# Editing a nanobody against a TerB family protein

The target is a TerB family tellurite resistance protein from Flavobacteriaceae.

Target sequence: MEFSIAEKLALVKAVDEVIYVDGNVDVEEMVFMSQLMDTLNFDRILVEEARGISAKESLSILKNMTFEKKQSLSKVLNEMASVDGELNKKEYRLIFNILHEVGIGQDLKEQ

Starting nanobody, numbered sequentially along the chain: QLQLVESGGGLVQPGGSLRLSCAASGFTISKNIMAWVRQPHGKGLEYIATIFKSENWVWYSDSVKGRFTISRDNAKNTLYLQMNSLKPEDTAMYYCAKTGKLIGGRVYVDYKGQGTQVTVSS

Modelled complex:
């Protein structure tokens, strides 16, 4: 599954917003972001570019993704959550917020 | 064979500066998450600075944020830590580390060097 450049930037923006929301970021949250980008085959330069788009733009792009792309993202996030064993609270919140913003917040438990 | 060799430690007065270097061989540092970790005498390892595959993507612990700067030179396969405004509590053995894995929700150190001692004292 290949995401467009706009979709990649929107996802990176969404994760970046959650990671830096309180100004305190854990190294685990940043490693999680790095693992996500590797798994989805995103370019590493996107973090700085993503800060140039608004949160409103990123949300719109994510909500307008095809169902297949949303399902693929949900599957990747679930697999990342399972590989490590127990997630800490911050990693769980990051995954939940991403899925909620794309409009698939119930799919983790039902599928 | 993987090898990480730290250098640049020493004795420095409070408020002083040091620049640590880490020469890597056997792998490409720009394709890995690299970190500086430190161990004060008799204590555990502390992550203090991490540089991701994108150079613009860095993390610092609160204890060093604003004073330390992590960087790398991809052509020399070398990691750096610029340490400014040093305090006695920065006294520790400093290690260059290859990292990037979560195990049980925690960052895992895959490999680290022998370390270089930094002592901040009057």
């Amino acid at each position: 599954m290949e995401f467009s450049i706009a979709e990649k930037l929107a996802l990176v923006k969404a994760v970046d917003e959650v990671i830096y929301v309180d100004g305190n970021v854990d190294v685990e949250e940043m490693v999680f972001m790095s693992q996500l980008m590797d798994t989805l085959n995103f370019d590493r330069i996107l973090v700085e570019e993503a800060r140039g788009i608004s949160a409103k733009e990123s949300l719109s792009i994510l909500k307008n993704m095809t169902f297949e792309k949303k399902q693929s993202l949900s599957k990747v996030l679930n697999e990342m959550a399972s590989v490590d064993g127990e997630l800490n609270k911050k990693e769980y919140r990051l995954i939940f917020n991403i899925l909620h913003e794309v409009g698939i917040g119930q799919d983790l438990k039902e599928q | 064979q993987l090898q990480l060799v730290e250098s640049g430690g020493g004795l420095v007065q409070p408020g002083g500066s040091l620049r640590l270097s880490c020469a890597a061989s056997g792998f490409t540092i720009s394709k890995n998450i690299m970190a500086w970790v430190r161990q004060p005498h008799g204590k555990g390892l502390e992550y203090i600075a991490t540089i991701f595959k994108s150079e613009n993507w860095v993390w610092y612990s609160d204890s060093v944020k604003g004073r330390f700067t992590i960087s790398r030179d991809n052509a020399k396969n070398t990691l750096y830590l610029q340490m400014n405004s040093l305090k006695p509590e920065d006294t520790a053995m400093y290690y260059c580390a290859k990292t990037g894995k979560l195990i049980g929700g925690r960052v895992y150190v895959d490999y680290k060097g022998q370390g270089t001692q930094v002592t901040v004292s009057s």

Every structure and binding outcome described here is a computed prediction rather than a measurement.

## Step 1: S54D

This edit places a negative charge in the binder's CDR2 loop. The starting design has no reliably modelled position on the target, so the partners of S54 are unknown. Here's the takeaway for S54D: predicted binding holds steady. The variant is just as hard to place, and the starting sequence remains the working design.

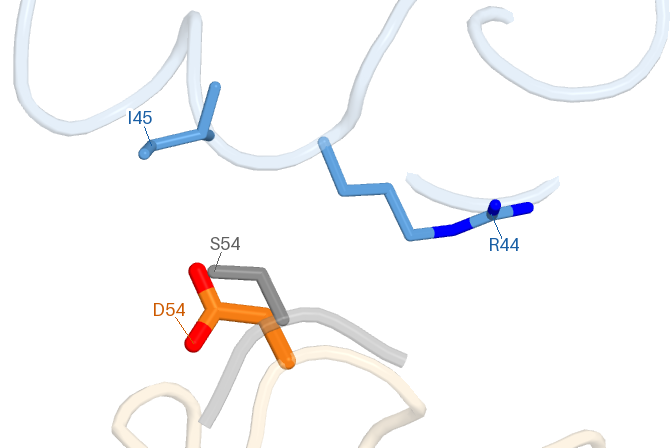
S54D near target R44 and I45, with the old side chain in gray, the new one in orange and target residues in blue. Here and below, any dashes link polar atoms that lie close in one sampled model; the text follows the consensus of the predictions, so the two can differ.

## Step 2: V107N

Binder V107, in CDR3 and with no assignable contacts, becomes a polar asparagine. For the V107N variant, the interface with the target is predicted to bind worse. Neither version docks convincingly, so contacts cannot explain the loss. Valine stays.

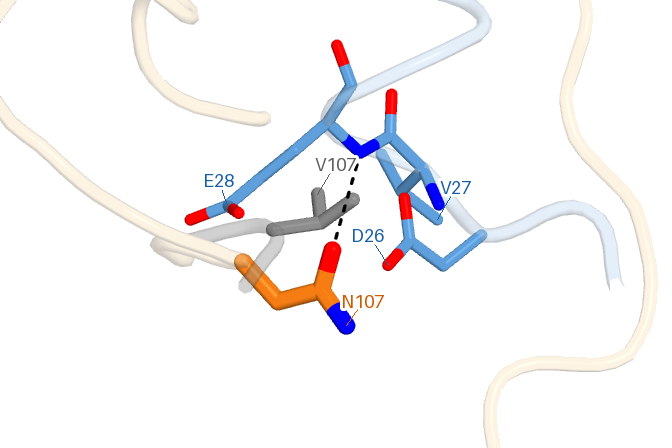
V107N with target D26, V27 and E28, the old binder laid onto the new pose.

## Step 3: I103V

Binder I103, another CDR3 residue without known partners, is shortened by one carbon. The I103V variant's modelled grip on the target is tighter than before. The nanobody now takes a defined position, with V103 just grazing target D84. So faint a contact hardly explains the gain, though the smaller side chain may help the loop settle. I103V enters the working design.

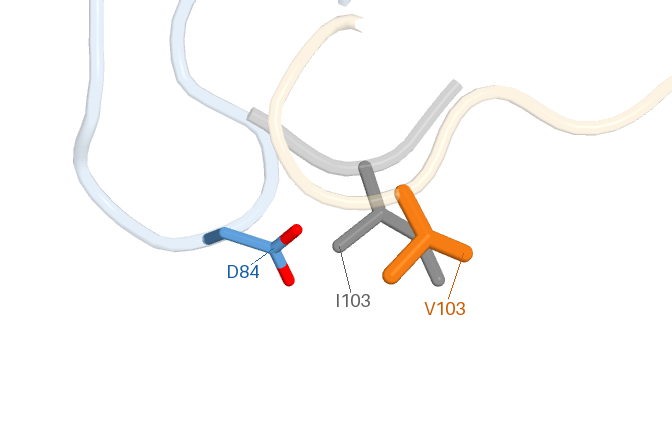
I103V beside target D84.

## Step 4: L102S

In CDR3, binder L102 rests against E28, V31 and F32 on a target helix. If we introduce L102S, what we expect to see is looser binding. The complex is no longer clearly defined, probably because a small, polar serine cannot cover the nonpolar patch at target V31 and F32. We keep leucine.

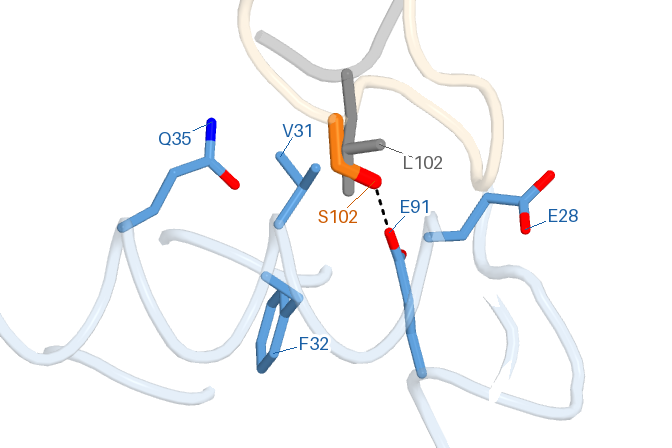
L102S with target E28, V31, F32, Q35 and E91.

## Step 5: S54N

Binder S54, which now lies against target V47, becomes asparagine. The likely effect of S54N is that computed binding gets neither stronger nor weaker. Asparagine meets the same valine, suggesting that a somewhat larger polar group fits but adds nothing. Serine is retained.

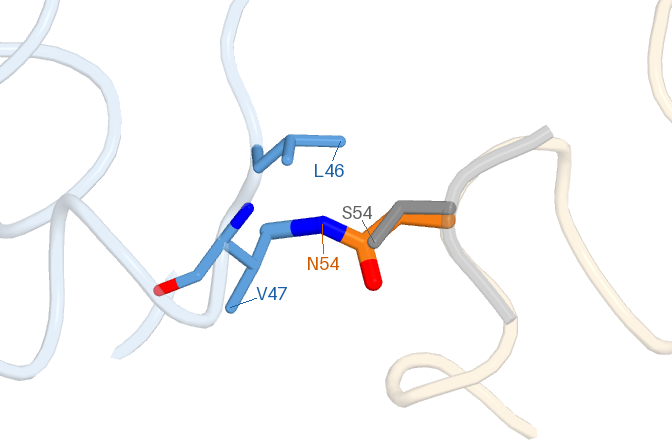
S54N beside target L46 and V47.

## Step 6: G100Y

Binder G100, in CDR3, lightly brushes target V31 and Q35, and this edit gives it an aromatic ring. For the G100Y variant, predicted binding to the target deteriorates sharply. The variant cannot be placed with confidence. Tyrosine may need more room than is available, or the loop may depend on glycine's flexibility. The edit is dropped.

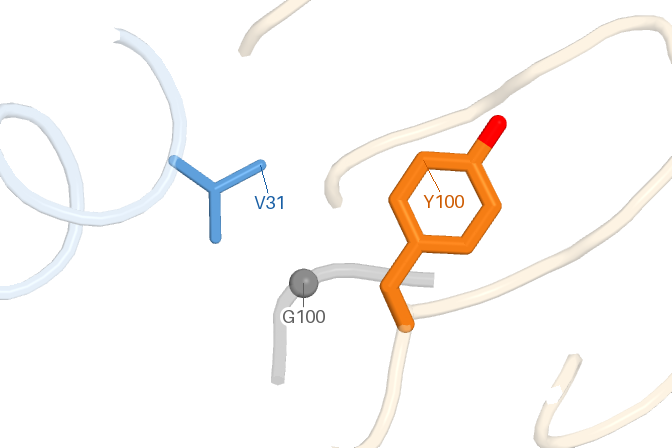
G100Y near target V31, the variant laid onto the earlier design's pose.

## Step 7: G105D

Aspartate replaces binder G105, a CDR3 residue that skims target E28, N88 and E91. Here's the takeaway for G105D: modelled binding deteriorates greatly. No dependable arrangement remains. A negative charge beside these glutamates is plausibly repelled, and a side chain may also strain the loop. Glycine stays.

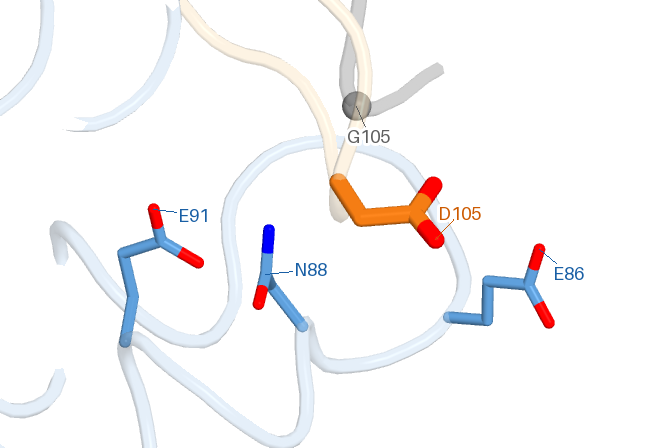
G105D with target E86, N88 and E91.

## Step 8: W59R

Binder W59, just past CDR2, leans on target D26, V27 and M30. For the W59R variant, the interface with the target is predicted to bind about as well as before.

Arginine hydrogen-bonds to target Y20 and lies against Y20, V25 and M30, but it also approaches the like-charged target R51. Nearby packing shifts too: binder I33 gains target M30, for example, while binder W57 loses target V15. Gains and losses appear to cancel, and the working design keeps tryptophan.

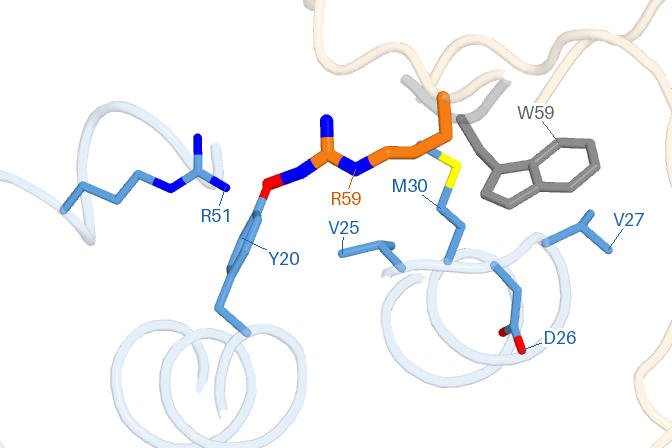
W59R among target Y20, V25, D26, V27, M30 and R51.

## Step 9: R106N

Binder R106, in CDR3, forms a salt bridge with target E28. The R106N variant's computed grip on the target is far looser than before. Its position becomes uncertain. The short, neutral asparagine cannot form that bridge, which suggests that positive charge helps hold the loop against this acidic region. Arginine remains.

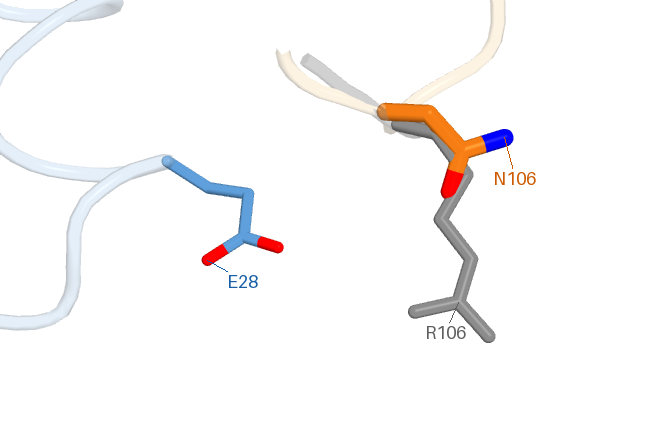
R106N beside target E28.

## Step 10: F52L

The ring of binder F52, in CDR2, sits on target helix residues M30, V31 and S34. If we introduce F52L, what we expect to see is much looser binding. The model no longer settles on a bound arrangement. Leucine is also hydrophobic, so the site seems to need the breadth or flatness of the ring. We keep phenylalanine.

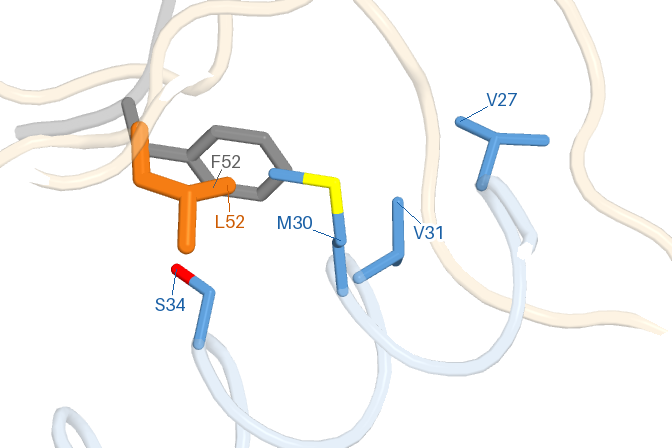
F52L with target V27, M30, V31 and S34.

## Step 11: V107D

Binder V107 nestles against target V27, E28 and V31 in the working design. The likely effect of V107D is that predicted binding gets much weaker. No new contacts can be assigned reliably. Aspartate would bring a charge against nonpolar valines and next to a glutamate, both probably costly. The edit is set aside.

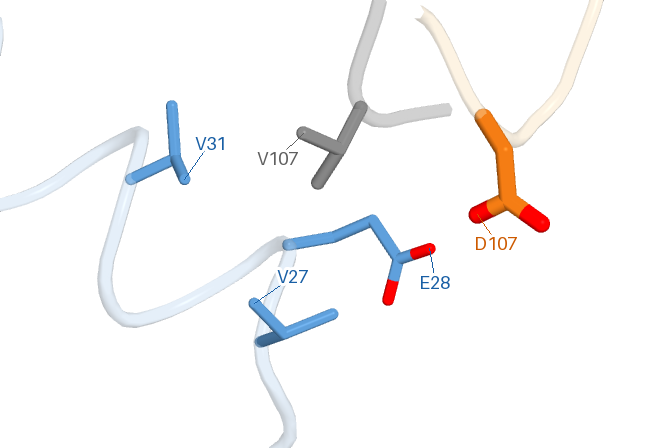
V107D with target V27, E28 and V31, the variant laid onto the earlier design's pose.

## Step 12: V107N

Asparagine again replaces binder V107, this time with I103V present and the valine touching target V27, E28 and V31. For the V107N variant, modelled binding to the target deteriorates severely. The nanobody loses its defined position. Since a neutral polar residue also fares badly, the loss of nonpolar packing is a likelier common cause than charge alone. Valine stays.

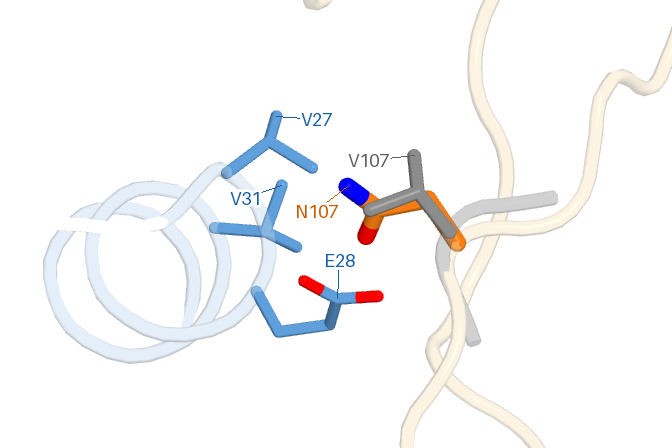
V107N beside target V27, E28 and V31.

## Step 13: F52V

A small, branched valine replaces binder F52, whose partners are target M30, V31 and S34. Here's the takeaway for F52V: predicted binding deteriorates greatly. As with leucine, no trustworthy complex emerges, supporting the idea that smaller aliphatic groups cannot cover this helix surface. F52 is retained.

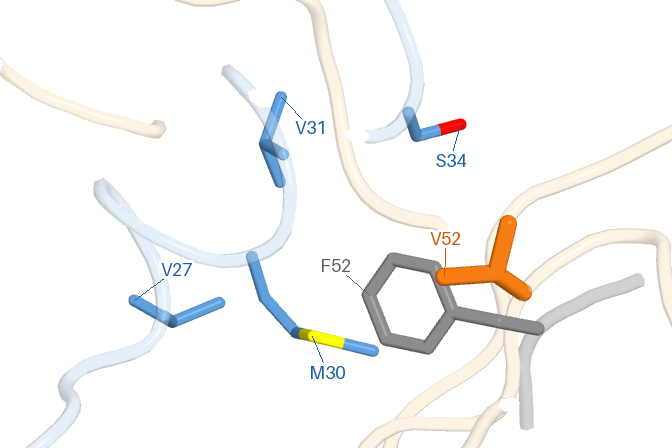
F52V with target V27, M30, V31 and S34.

## Step 14: V58A

Binder V58, at the end of CDR2, makes only glancing contact with target Y20 and M30. For the V58A variant, the interface with the target is expected to bind worse. Its placement is unclear, and such light contacts do not explain the decline. Valine favors extended strands and may brace the one carrying binder W57 and W59. It stays in place.

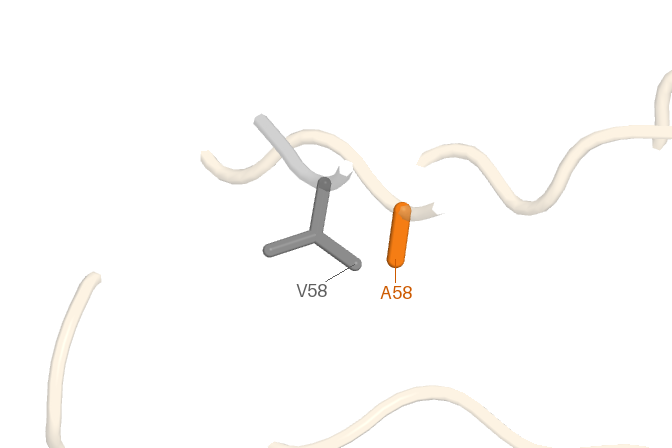
V58A, with no target residue close enough to be drawn.

## Step 15: I29F

Binder I29, in CDR1, has no consistent contact with the target. The I29F variant's predicted grip on the target is tighter than before.

Phenylalanine has no steady target partner either, but the interface rearranges. Binder I33 and T50 gain target M30, and binder F52 exchanges target V31 for M37. Meanwhile, binder W57 leaves target M37 and binder W59 leaves target M30. The benefit seems indirect, perhaps arising from repacking within the nanobody. I29F joins I103V in the working design.

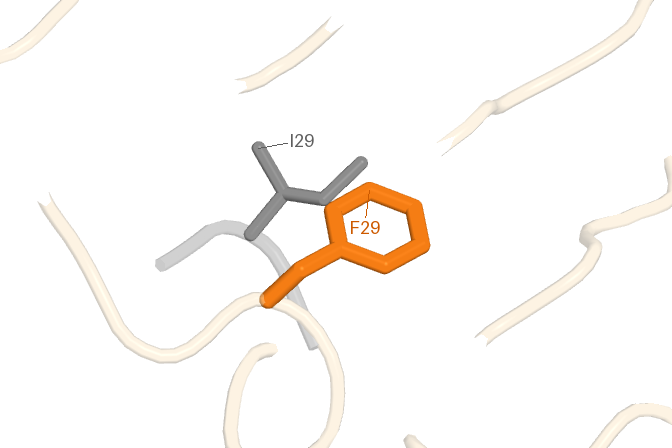
I29F, with no target residue near enough to be shown.

## Step 16: N56G

Binder N56, in CDR2, lies against target V47 and E48, and this edit removes its side chain. If we introduce N56G, what we expect to see is much tighter binding.

The glycine backbone hydrogen-bonds to target E48 and R51. Binder S54 also gains a hydrogen bond to target E48, and binder W57 reaches target V12. Glycine probably lets the turn bend or approach in a way that brings its backbone to these charged residues. N56G is carried forward.

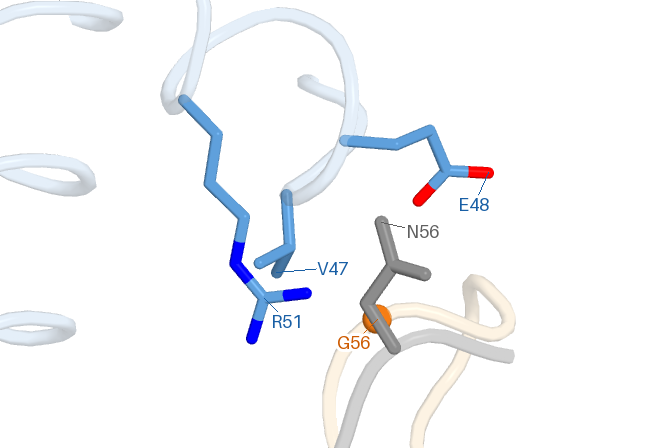
N56G with target V47, E48 and R51.

## Step 17: S54Y

Binder S54 now touches target L46 and hydrogen-bonds to target E48 and the backbone of V47. The likely effect of S54Y is that computed binding gets far weaker.

Tyrosine lies against target S34, M37 and V47 and hydrogen-bonds to the side chain and backbone of target D38. However, serine's bonds disappear, binder I33 and T50 lose target M30, and binder F52 shifts from target M37 back to V31. The bulky ring seems to displace the binder at a cost that its new contacts cannot repay. Serine stays.

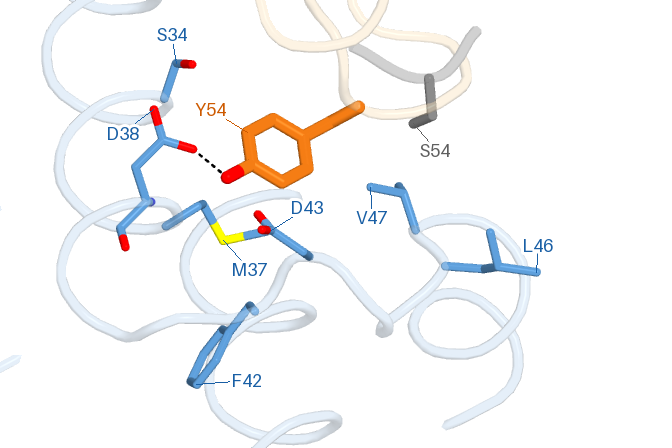
S54Y among target S34, M37, D38, F42, D43, L46 and V47.

## Step 18: G56Q

Glutamine replaces binder G56, whose backbone bonds to target E48 and R51. For the G56Q variant, predicted binding to the target deteriorates steeply.

Glutamine rests against target R51 without those backbone bonds. Binder S54 loses target L46 and its bond to E48, while binder W57 trades target V12 for Y20. With both asparagine and glutamine well behind glycine, this turn appears to fit best without a side chain. We keep glycine.

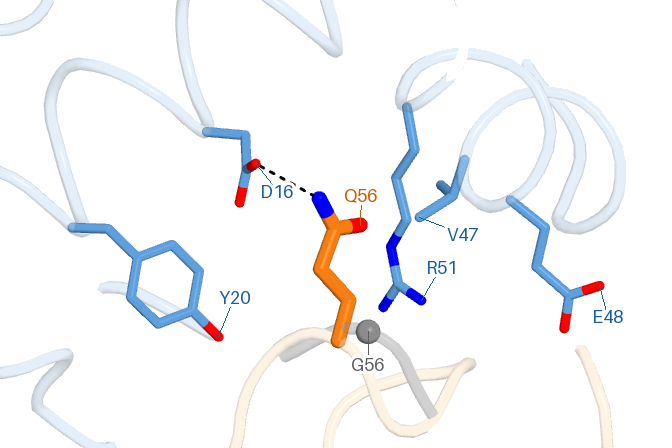
G56Q with target D16, Y20, V47, E48 and R51.

## Step 19: W59Y

Binder W59, now lying on target V25 and V27, becomes a smaller aromatic residue. Here's the takeaway for W59Y: modelled binding holds steady. Tyrosine keeps the contact with target V27 and gives up V25. Together with the arginine result, this suggests a tolerant position. The working design is unchanged.

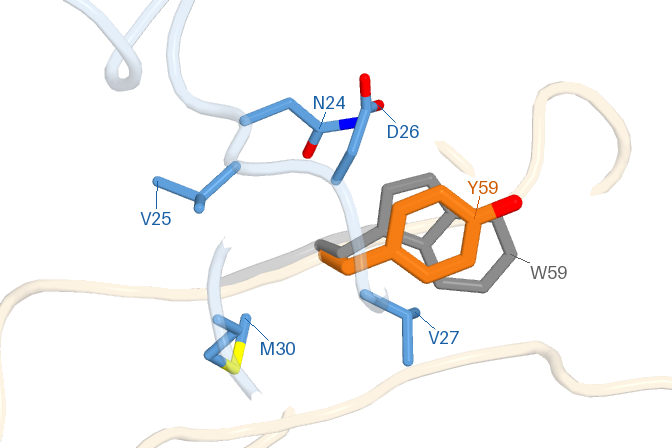
W59Y with target N24, V25, D26, V27 and M30.

## The final design: I29F+N56G+I103V

The best design overall is I29F+N56G+I103V. It is predicted to bind far better than the starting nanobody, although confidence in its modelled interface is only moderate.

Final sequence: QLQLVESGGGLVQPGGSLRLSCAASGFTFSKNIMAWVRQPHGKGLEYIATIFKSEGWVWYSDSVKGRFTISRDNAKNTLYLQMNSLKPEDTAMYYCAKTGKLVGGRVYVDYKGQGTQVTVSS

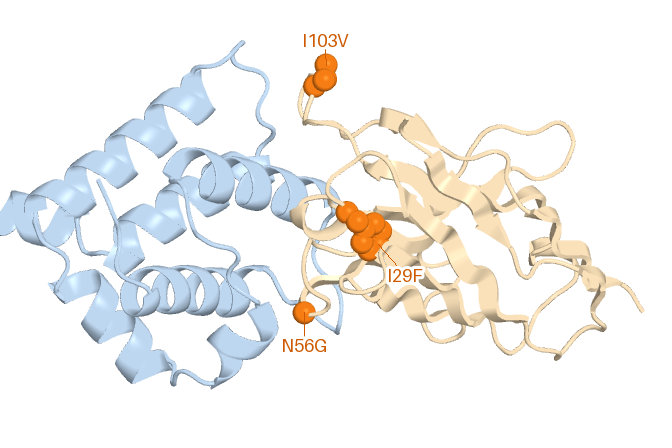
The whole final complex, with the target in pale blue, the binder in pale orange and the side chains changed by I29F+N56G+I103V as orange spheres.

## What this target wants from a binder

The predictions favor nonpolar cover for the target helix running from V27 to M37, supplied by binder I33, T50, F52, L102 and V107. Among the residues tried, the binder does best with an aromatic ring at 52, leucine at 102 and valine at 107. Binder W57, which no edit tests, lies against target V12, V15, I19, V25, M33 and V47 and hydrogen-bonds to target D16.

Around that core, the models favor small residues and close backbone contact. Binder S54 and G56 engage the target's stretch from L46 to R51, and the backbone of binder G105 bonds to target N88. The backbones of binder V58 and Y60 bond to target V25 and N24, respectively. Positive charge seems to suit the acidic surroundings: binder K53 pairs with target D38, and arginine is preferred to asparagine at binder position 106, although its earlier salt bridge is not among the final contacts. Binder F29 and V103 appear to help indirectly, while position 59 accepts tryptophan, tyrosine or arginine.

The predictions argue against making binder positions 102 or 107 polar, shrinking 52 or 58, adding negative charge at 105, or placing bulky side chains at 54, 56 or 100.